Q: The target is a colicin D immunity protein domain-containing protein from Pseudomonadota.

Target sequence: MKRFPAIESVLKTIFNAEDGLSEDVAIRLYQRTAKSSYSNLKAELEEAFASDAVCWRDMLLTEEYEVFDADSEQEAKAYARKILWDPLFLRAPEQ

Starting antibody Fv, with heavy (HC) and light (LC) chains each numbered sequentially: VH: QVQLVQSGAEVKKPGSSVKVSCKASGGNVTTYAAHWVRQAPGQGLEWIGRIRSILGATNYNQKFKGRATITADKSTSTAYMELSSLRSEDTAVYYCARGAKADSSAKIYWGQGTLVTVSS VL: QIQLTQSPSSLSASVGDRVTITCSASSSINALYWYQQKPGKAPKAWIYYIDNLYSGVPSRFSGSGSGTDYTLTISSLQPEDFATYYCQQRYDYPITFGGGTKVEIK

The predicted pose of the binder on its target:
Amino acid sequence: MKRFPAIESVLKTIFNAEDGLSEDVAIRLYQRTAKSSYSNLKAELEEAFASDAVCWRDMLLTEEYEVFDADSEQEAKAYARKILWDPLFLRAPEQ
Amino acid sequence: QVQLVQSGAEVKKPGSSVKVSCKASGGNVTTYAAHWVRQAPGQGLEWIGRIRSILGATNYNQKFKGRATITADKSTSTAYMELSSLRSEDTAVYYCARGAKADSSAKIYWGQGTLVTVSS
Amino acid sequence: QIQLTQSPSSLSASVGDRVTITCSASSSINALYWYQQKPGKAPKAWIYYIDNLYSGVPSRFSGSGSGTDYTLTISSLQPEDFATYYCQQRYDYPITFGGGTKVEIK
């Protein structure tokens, strides 16, 4: 079982670069669909951002989807917060 | 504007191989995973496989049982699909498709198609 | 492998008609995509993530659905809408298409 199935589903279906959506379009789609489509999403984001065991570079760039090719783990985590947390919640996730 | 230009039509004998190319040209946008899809005459769309643009990871429809090989050459912005051990049932139009990021638009680009005819 | 069954396989309709095309998945999926294809031409991306129109797609097109059952609706059919429509899933590999629905002029 995948540790963060809701996060992965969002990255694969909304933020996957191969779908040709601009970041703005993808963020608007995400805001429209996230609460109704991904009931566990907030809890997953809180856990994932608080964990030191999560590699955001690997979360954003997999065999199944390519969201963002970060140059560092710090950049990857910041990008993930920008597209996954900030558009929905507008505050820092639990540490 | 991004265009995907495919190689020309081919006539092949059973048992041979074909390699179709798909070159991205024009525009200043980034193109992403190259997907290959075929369509036999009068039939629907069938996914063959794809190659990722950054990691180069491939995934294939098992129907082709290792007969399909998808590669890419980043220096020429060209993706390739090779199909070996050709049969008459492989007669189809072969398409490449790639997503592209443009300013505020959503767009998937398709090549013009390459007819491959397999006959004795 | 997830099979997509489109219904009907073909239909005849007049300009101005409301047209509904269905796509049923063999197991639950979270998103469905639609393509339009005209004879002799490559497919065009039409609807992404169930109900969102790609750039240039007329607002008379809409998508809906969840789980295994999805629809594409044309609210008032126009002459340029006569084409074959395919649904697609990307939830599980291999990526699969429905068999297509050909929309013809009556």

A: All structures and binding effects here are computational predictions, not experimental measurements.

Q: Which direction does predicted affinity for the target move with HC I108H?

A: Downward. In the starting design, HC I108 in CDR-H3 grazes target E18 and D19. With histidine there, the complex cannot be modelled reliably, so there are no new contacts to explain the loss. The starting design remains the incumbent.

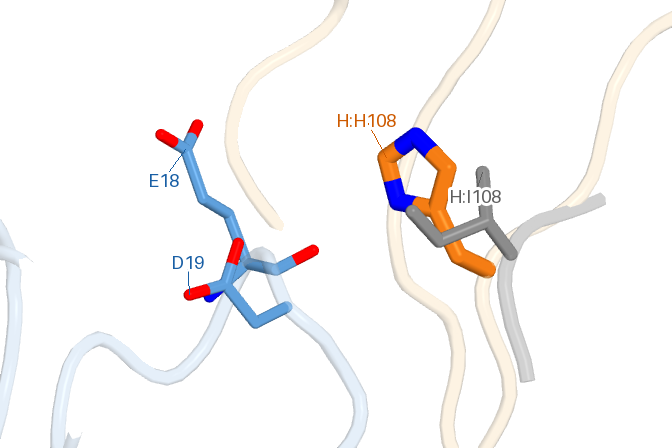
HC I108H is overlaid on the earlier pose beside target E18 and D19, with the old side chain gray, the new one orange and target residues blue. These views use one predicted model apiece and draw its polar contacts as dashes; the text counts only contacts that most of the models share.

Q: Any predicted binding penalty from LC Y33N?

A: None, and no bonus either. The CDR-L1 tyrosine only brushes target T13 and D19, and asparagine makes no lasting contact. Elsewhere, LC R90 gains a salt bridge to target E18. The ring seems to contribute little, and the incumbent stays.

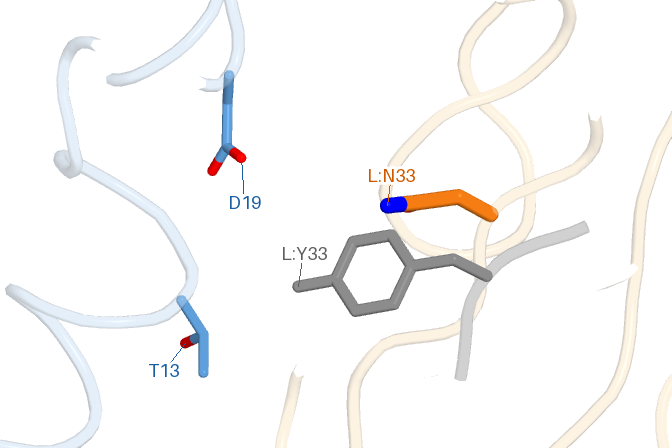
LC Y33N is shown with target T13 and D19.

Q: Up, down, or flat: how does HC S53T with LC Y54F affect modelled binding?

A: Down. HC S53 in CDR-H2 hydrogen-bonds to target E66 through both backbone and side chain, while LC Y54 in CDR-L2 lightly touches target D19. The candidate has no dependable binding geometry, and neither substitution can be blamed alone. Both are dropped.

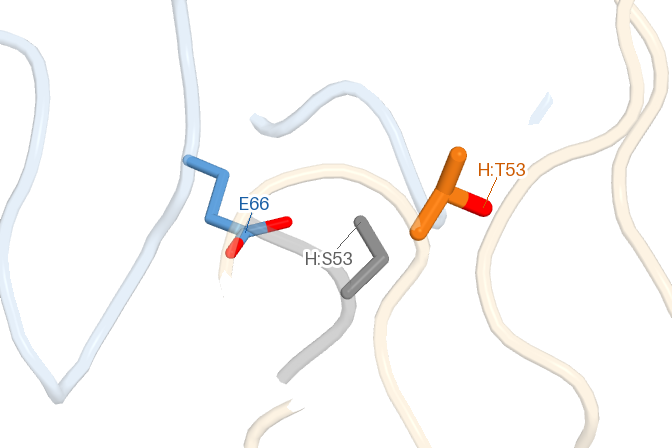
HC S53T is shown with target E66.

Q: What is the expected binding outcome of HC R52G relative to the incumbent?

A: Likely improved, by a large margin. The CDR-H2 arginine looks useful: it forms a salt bridge with target E18, hydrogen-bonds to the backbone of E63 and E64, and rests against E64, Y65 and E66. Glycine merely grazes E66.

However, HC R50 now takes over the salt bridge to target E18, and LC Y93 settles against target E64 and bonds to its backbone, although HC A106 loses its packing on target L21. The long arginine may have been keeping its neighbors from better positions, so a residue rich in contacts can still be a liability. This candidate becomes the incumbent.

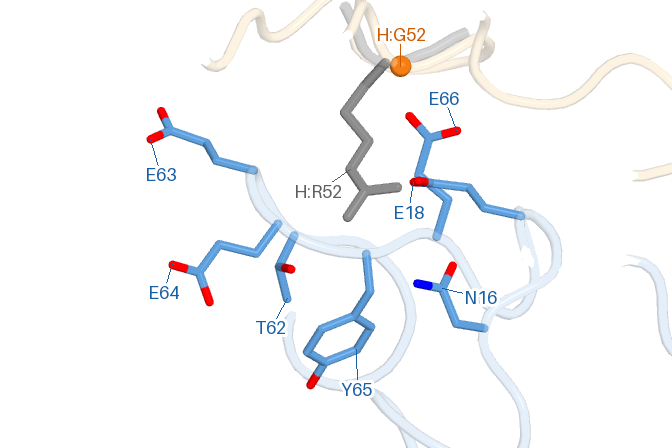
HC R52G is shown with target E18 and the stretch from T62 to E66.

Q: Which way does predicted affinity move with HC R50K and LC Y93K together?

A: Downward. In CDR-H2, HC K50 keeps the salt bridge to target E18 but loses arginine's packing there, and its hydrogen bond shifts from the backbone of target E63 to that of E64. In CDR-L3, LC K93 hardly reaches target E64, giving up tyrosine's packing and hydrogen bond. Positive charge alone seems insufficient for this acidic patch, though either substitution could be responsible. Neither is kept.

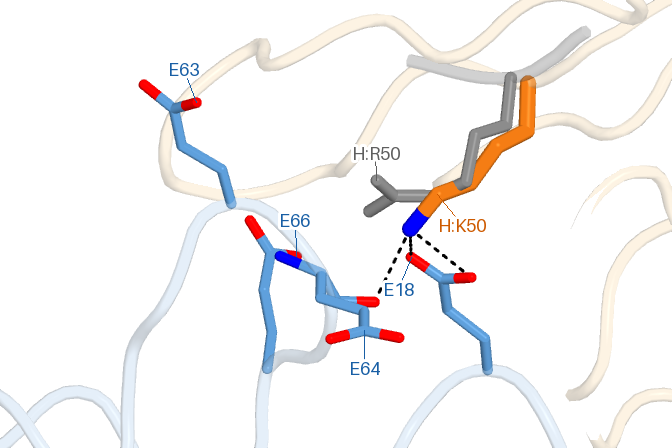
HC R50K is shown with target E18, E63, E64 and E66.

Q: Any computed binding penalty from HC A106D/K107N?

A: None, but no bonus. In CDR-H3, HC A106 skims target G20, L21 and V25, whereas aspartate lies against L21 and S22 and hydrogen-bonds to the side chain and backbone of S22. HC N107 retains lysine's backbone bond to target G20. LC N30 gains a bond to target Y38, but HC S105 loses its backbone pairing with target S22. The gains and loss may cancel, and the incumbent stays.

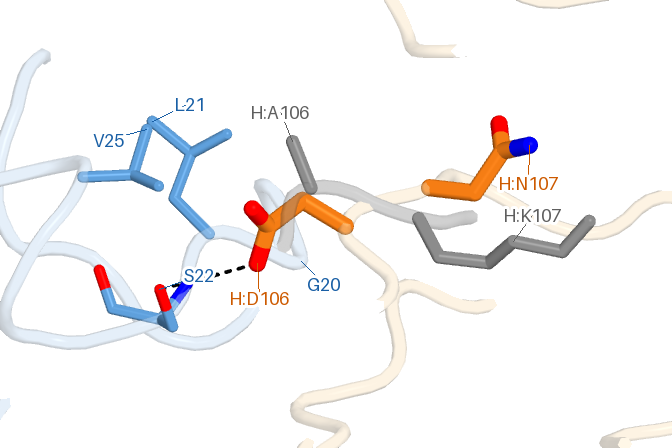
HC A106D/K107N is shown with target G20, L21, S22 and V25.

Q: Up, down, or flat: how does HC K107N alone affect predicted binding?

A: Flat. Lysine and asparagine make the same backbone-to-backbone hydrogen bond with target G20. That bond needs no particular side-chain group, which probably explains why the charge is dispensable. The substitution is not kept.

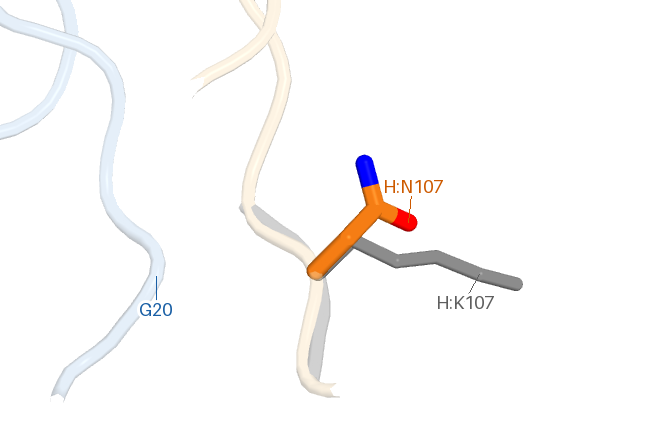
HC K107N is shown with target G20.

Q: How is LC Y91D expected to bind relative to the incumbent?

A: Likely comparably. This CDR-L3 position bonds to target K12 through its backbone with either residue, and HC S104 gains a backbone bond to target S22. Aspartate forms no salt bridge with that lysine, so its charge appears to go unused. The incumbent stays.

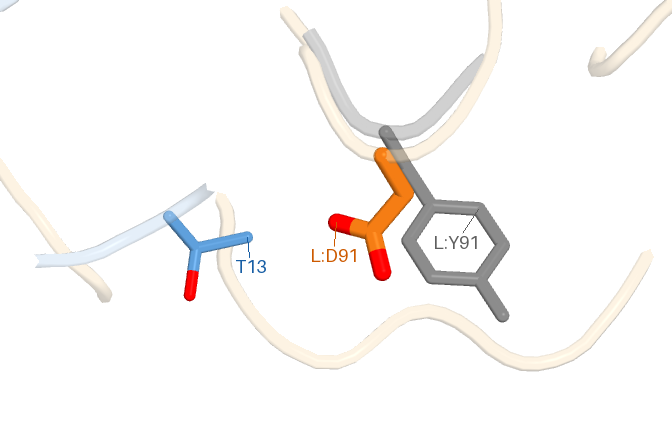
LC Y91D is shown with target T13.

Q: Which direction does modelled affinity move with HC S53L?

A: Nowhere; it stays put. Leucine gives up serine's side-chain hydrogen bond to target E66 but preserves the backbone one, suggesting that the hydroxyl is dispensable. The incumbent keeps its serine.

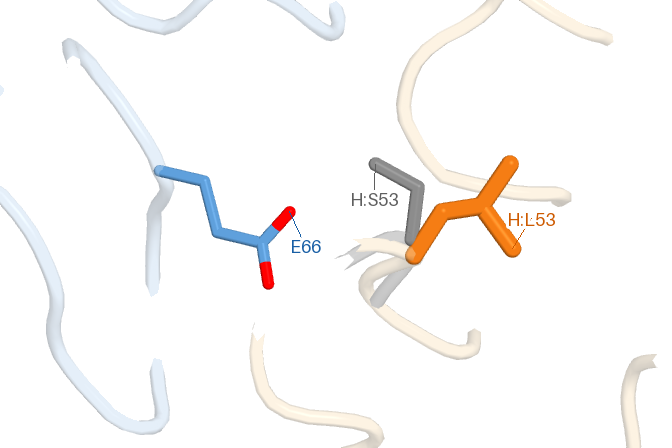
HC S53L is shown with target E66.

Q: Any predicted binding penalty from HC I108Y?

A: None; it's a bonus. In the incumbent, isoleucine lies against target D19, and tyrosine does likewise. The differences arise elsewhere: HC G99 gains a backbone-to-backbone bond with target E18, packing on E18 passes from HC A33 to HC A34, and LC N30 bonds to target Y38.

Tyrosine may help seat the surrounding loops. A ring alone is probably not enough, since histidine fares worse here, albeit in the starting design. HC I108Y joins HC R52G in the incumbent.

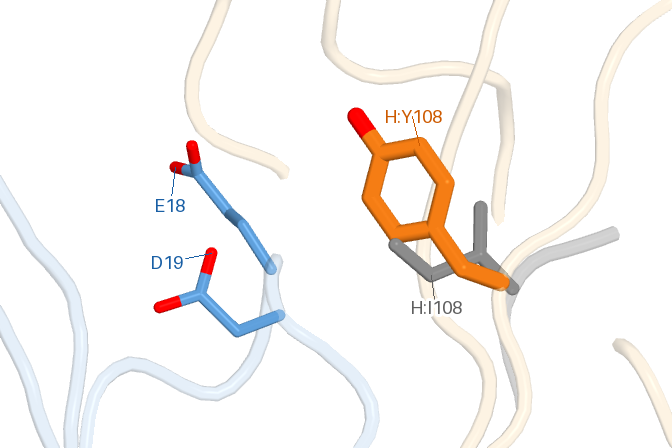
HC I108Y is shown with target E18 and D19.

Q: Up, down, or flat: how does HC S105Y affect computed binding?

A: Down. HC S105 in CDR-H3 holds target S22 through backbone hydrogen bonds, while tyrosine only skims G20, S22 and V25. HC S104 also loses its bond to target D24, and LC N30 its packing on target Y38. HC Y32 gains contact with target A17, and packing on target E18 returns to HC A33. The likely cost is a loosened CDR-H3 tip, and the substitution is dropped.

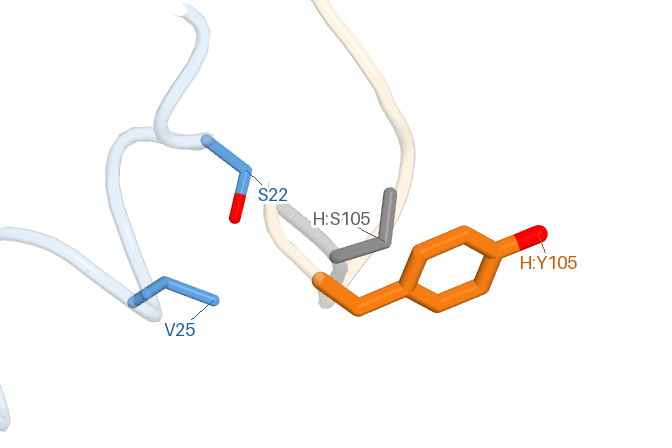
HC S105Y is shown with target S22 and V25.

Q: What is the expected binding outcome of HC S105D against the incumbent?

A: Likely comparable. Aspartate preserves the backbone bonds to target S22. The bonds from HC S104 to target D24 and LC N30 to target Y38 disappear, and packing on target E18 again shifts to HC A33. Comparison with tyrosine suggests that the hold on target S22 matters most here. The incumbent stays.

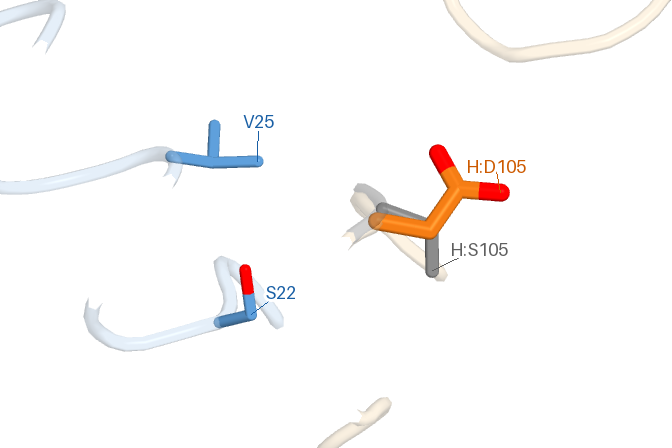
HC S105D is shown with target S22 and V25.

Q: Which way does predicted affinity move with HC G52A and LC Y49L together?

A: Downward, sharply. HC A52 presses against target E66, which glycine only brushes. In CDR-L2, LC L49 keeps tyrosine's contacts with target T13, I14 and L29 but loses T33 and the hydrogen bond to Y38. The bonds from HC G99 to target E18 and HC S104 to target D24 also go, despite gains that include HC R50 bonding to the backbone of target E64.

Renewed crowding at HC 52, poorer coverage by LC 49, or both could be responsible. Neither substitution is kept.

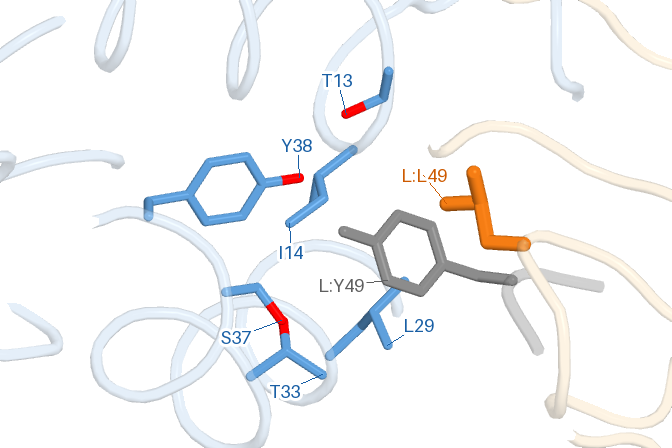
LC Y49L is shown with target T13, I14, L29, T33 and Y38.

Q: Any modelled binding penalty from HC A33G with LC I95R?

A: None; the pair is a bonus. Neither original residue has a stable target contact in the incumbent. Afterward, HC G33 in CDR-H1 grazes target E18, and LC R95 in CDR-L3 grazes target N16. HC Y32 gains packing on target A17 and LC Y91 on target K12, while HC A34 and HC G99 lose their interactions with target E18 and HC S53 loses its side-chain bond to target E66.

These mixed changes neither clearly explain the gain nor single out one substitution. Both enter the incumbent.

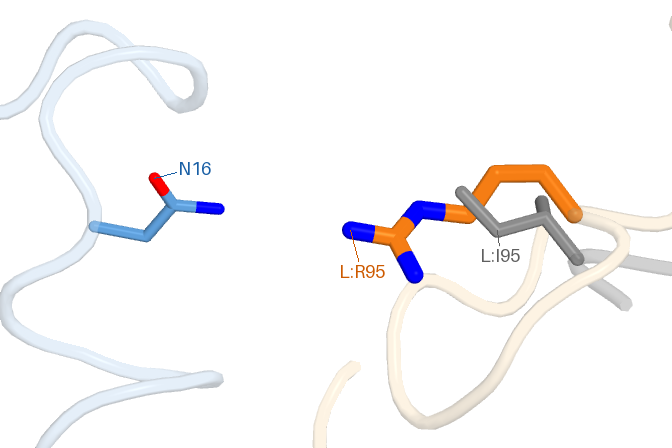
LC I95R is shown with target N16.

Q: Up, down, or flat: how does HC A57K affect predicted binding?

A: Flat. Alanine and lysine at this CDR-H2 position both rest against target E63. No salt bridge forms despite the opposite charges, which may be why lysine adds nothing. The incumbent stays.

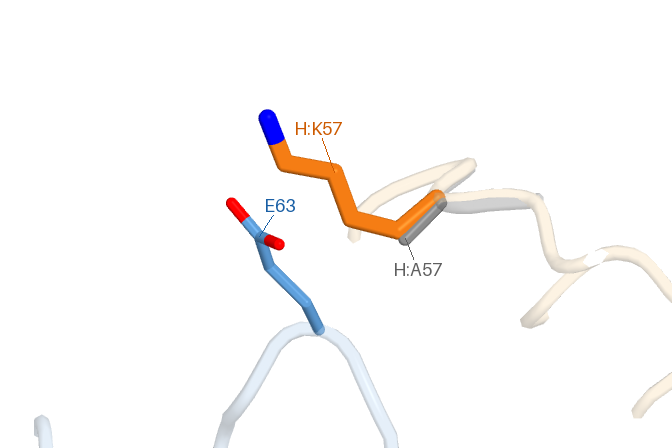
HC A57K is shown with target E63.

Q: What binding outcome is expected for HC K101R with LC Y48F, relative to the incumbent?

A: Likely comparable. In CDR-H3, HC R101 keeps lysine's contact with target A17, adds one with S22, and bonds to the backbone of F15 and V67. In the framework, LC F48 covers target L21 and V25 as tyrosine does, apparently without needing the hydroxyl. The added contacts bring no clear benefit to the pair, which is not kept.

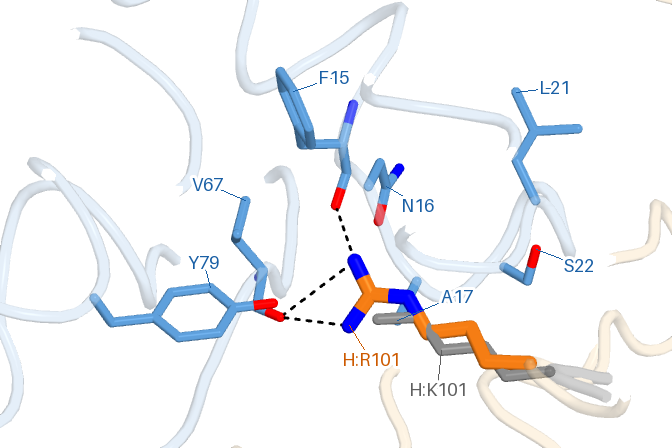
HC K101R is shown with target F15, A17, S22 and V67.

Q: Which direction does computed affinity move with HC S104H/S105F?

A: Nowhere; it holds steady. HC H104 retains serine's hydrogen bond to target D24, packs against it, and adds backbone bonds to target S22 and D24. HC F105 preserves the backbone bonds to target S22. A large ring can therefore fit at HC 105, at least in this setting, so bulk alone seems not to explain the tyrosine result. The incumbent stays.

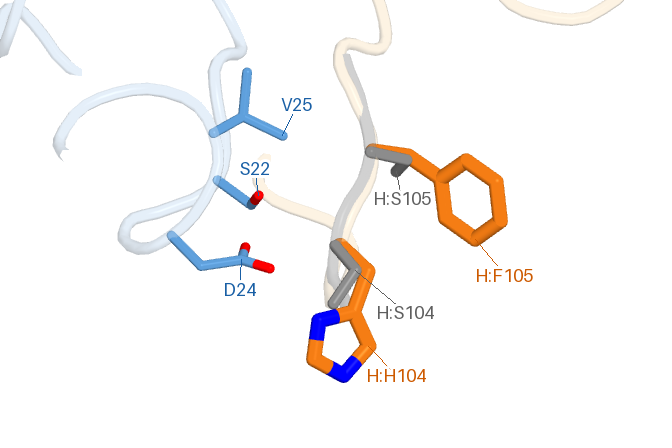
HC S104H/S105F is shown with target S22, D24 and V25.

Q: Any predicted binding penalty from LC Y91Q?

A: None, and no bonus either. Glutamine keeps the backbone bond to target K12 and trades tyrosine's packing there for a hydrogen bond to target S9. LC D92 gains a salt bridge to target K12, and LC Y49 a bond to target Y38. The exchange appears roughly even, and the incumbent stays.

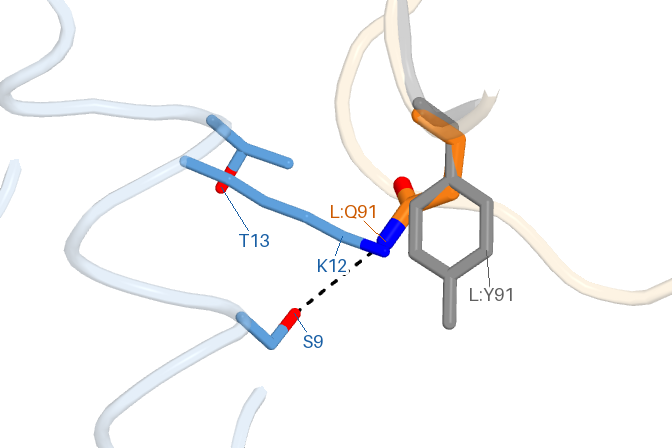
LC Y91Q is shown with target S9, K12 and T13.

Q: Which design ranks best overall?

A: The one carrying HC A33G/R52G/I108Y and LC I95R, which is predicted to bind far better than the start, with a confidently modelled interface.

Its sequence: VH: QVQLVQSGAEVKKPGSSVKVSCKASGGNVTTYGAHWVRQAPGQGLEWIGRIGSILGATNYNQKFKGRATITADKSTSTAYMELSSLRSEDTAVYYCARGAKADSSAKYYWGQGTLVTVSS VL: QIQLTQSPSSLSASVGDRVTITCSASSSINALYWYQQKPGKAPKAWIYYIDNLYSGVPSRFSGSGSGTDYTLTISSLQPEDFATYYCQQRYDYPRTFGGGTKVEIK

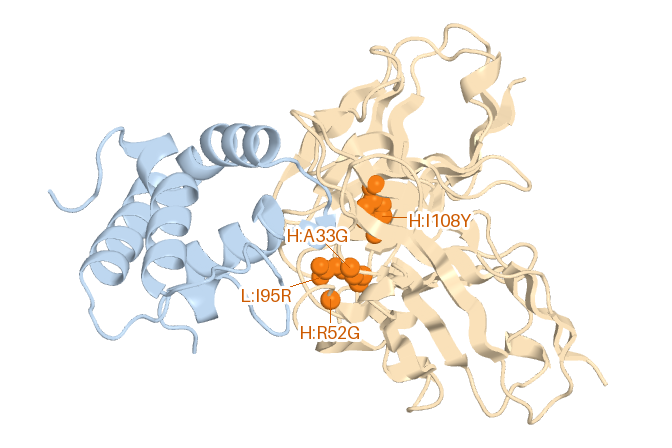
The whole final complex is shown with the target pale blue, the binder pale orange and the side chains that differ from the start as orange spheres.

Q: What does this target want from a binder?

A: Around target E18 and E63 to E66, the predictions favor arginine at HC 50 for the salt bridge, glycine at HC 52, apparently to leave room, and tyrosine at LC 93 against target E64. HC H35 also bonds to target E18, while hydrophobic HC I54 and HC L55 cover target L61 and offer their backbones to target E66. Beside target D19, tyrosine is favored at HC 108, and LC R90 supplies a salt bridge. HC G33 and LC R95 are supported only as a pair.

On the target's helices, the best model places aromatic LC Y48 and LC Y49 across T13, I14, V25, L29 and T33, with acidic LC D51 and polar LC N52 meeting target R32. HC 53, HC 105, HC 107 and LC 91 work mainly through their backbones and tolerate some substitutions that preserve those bonds.

The predictions disfavor arginine at HC 52, histidine at HC 108 and tyrosine at HC 105, along with the pairs HC S53T with LC Y54F, HC R50K with LC Y93K, and especially HC G52A with LC Y49L. Overall, they seem to favor loops that seat well together over extra charges or contacts at any single position.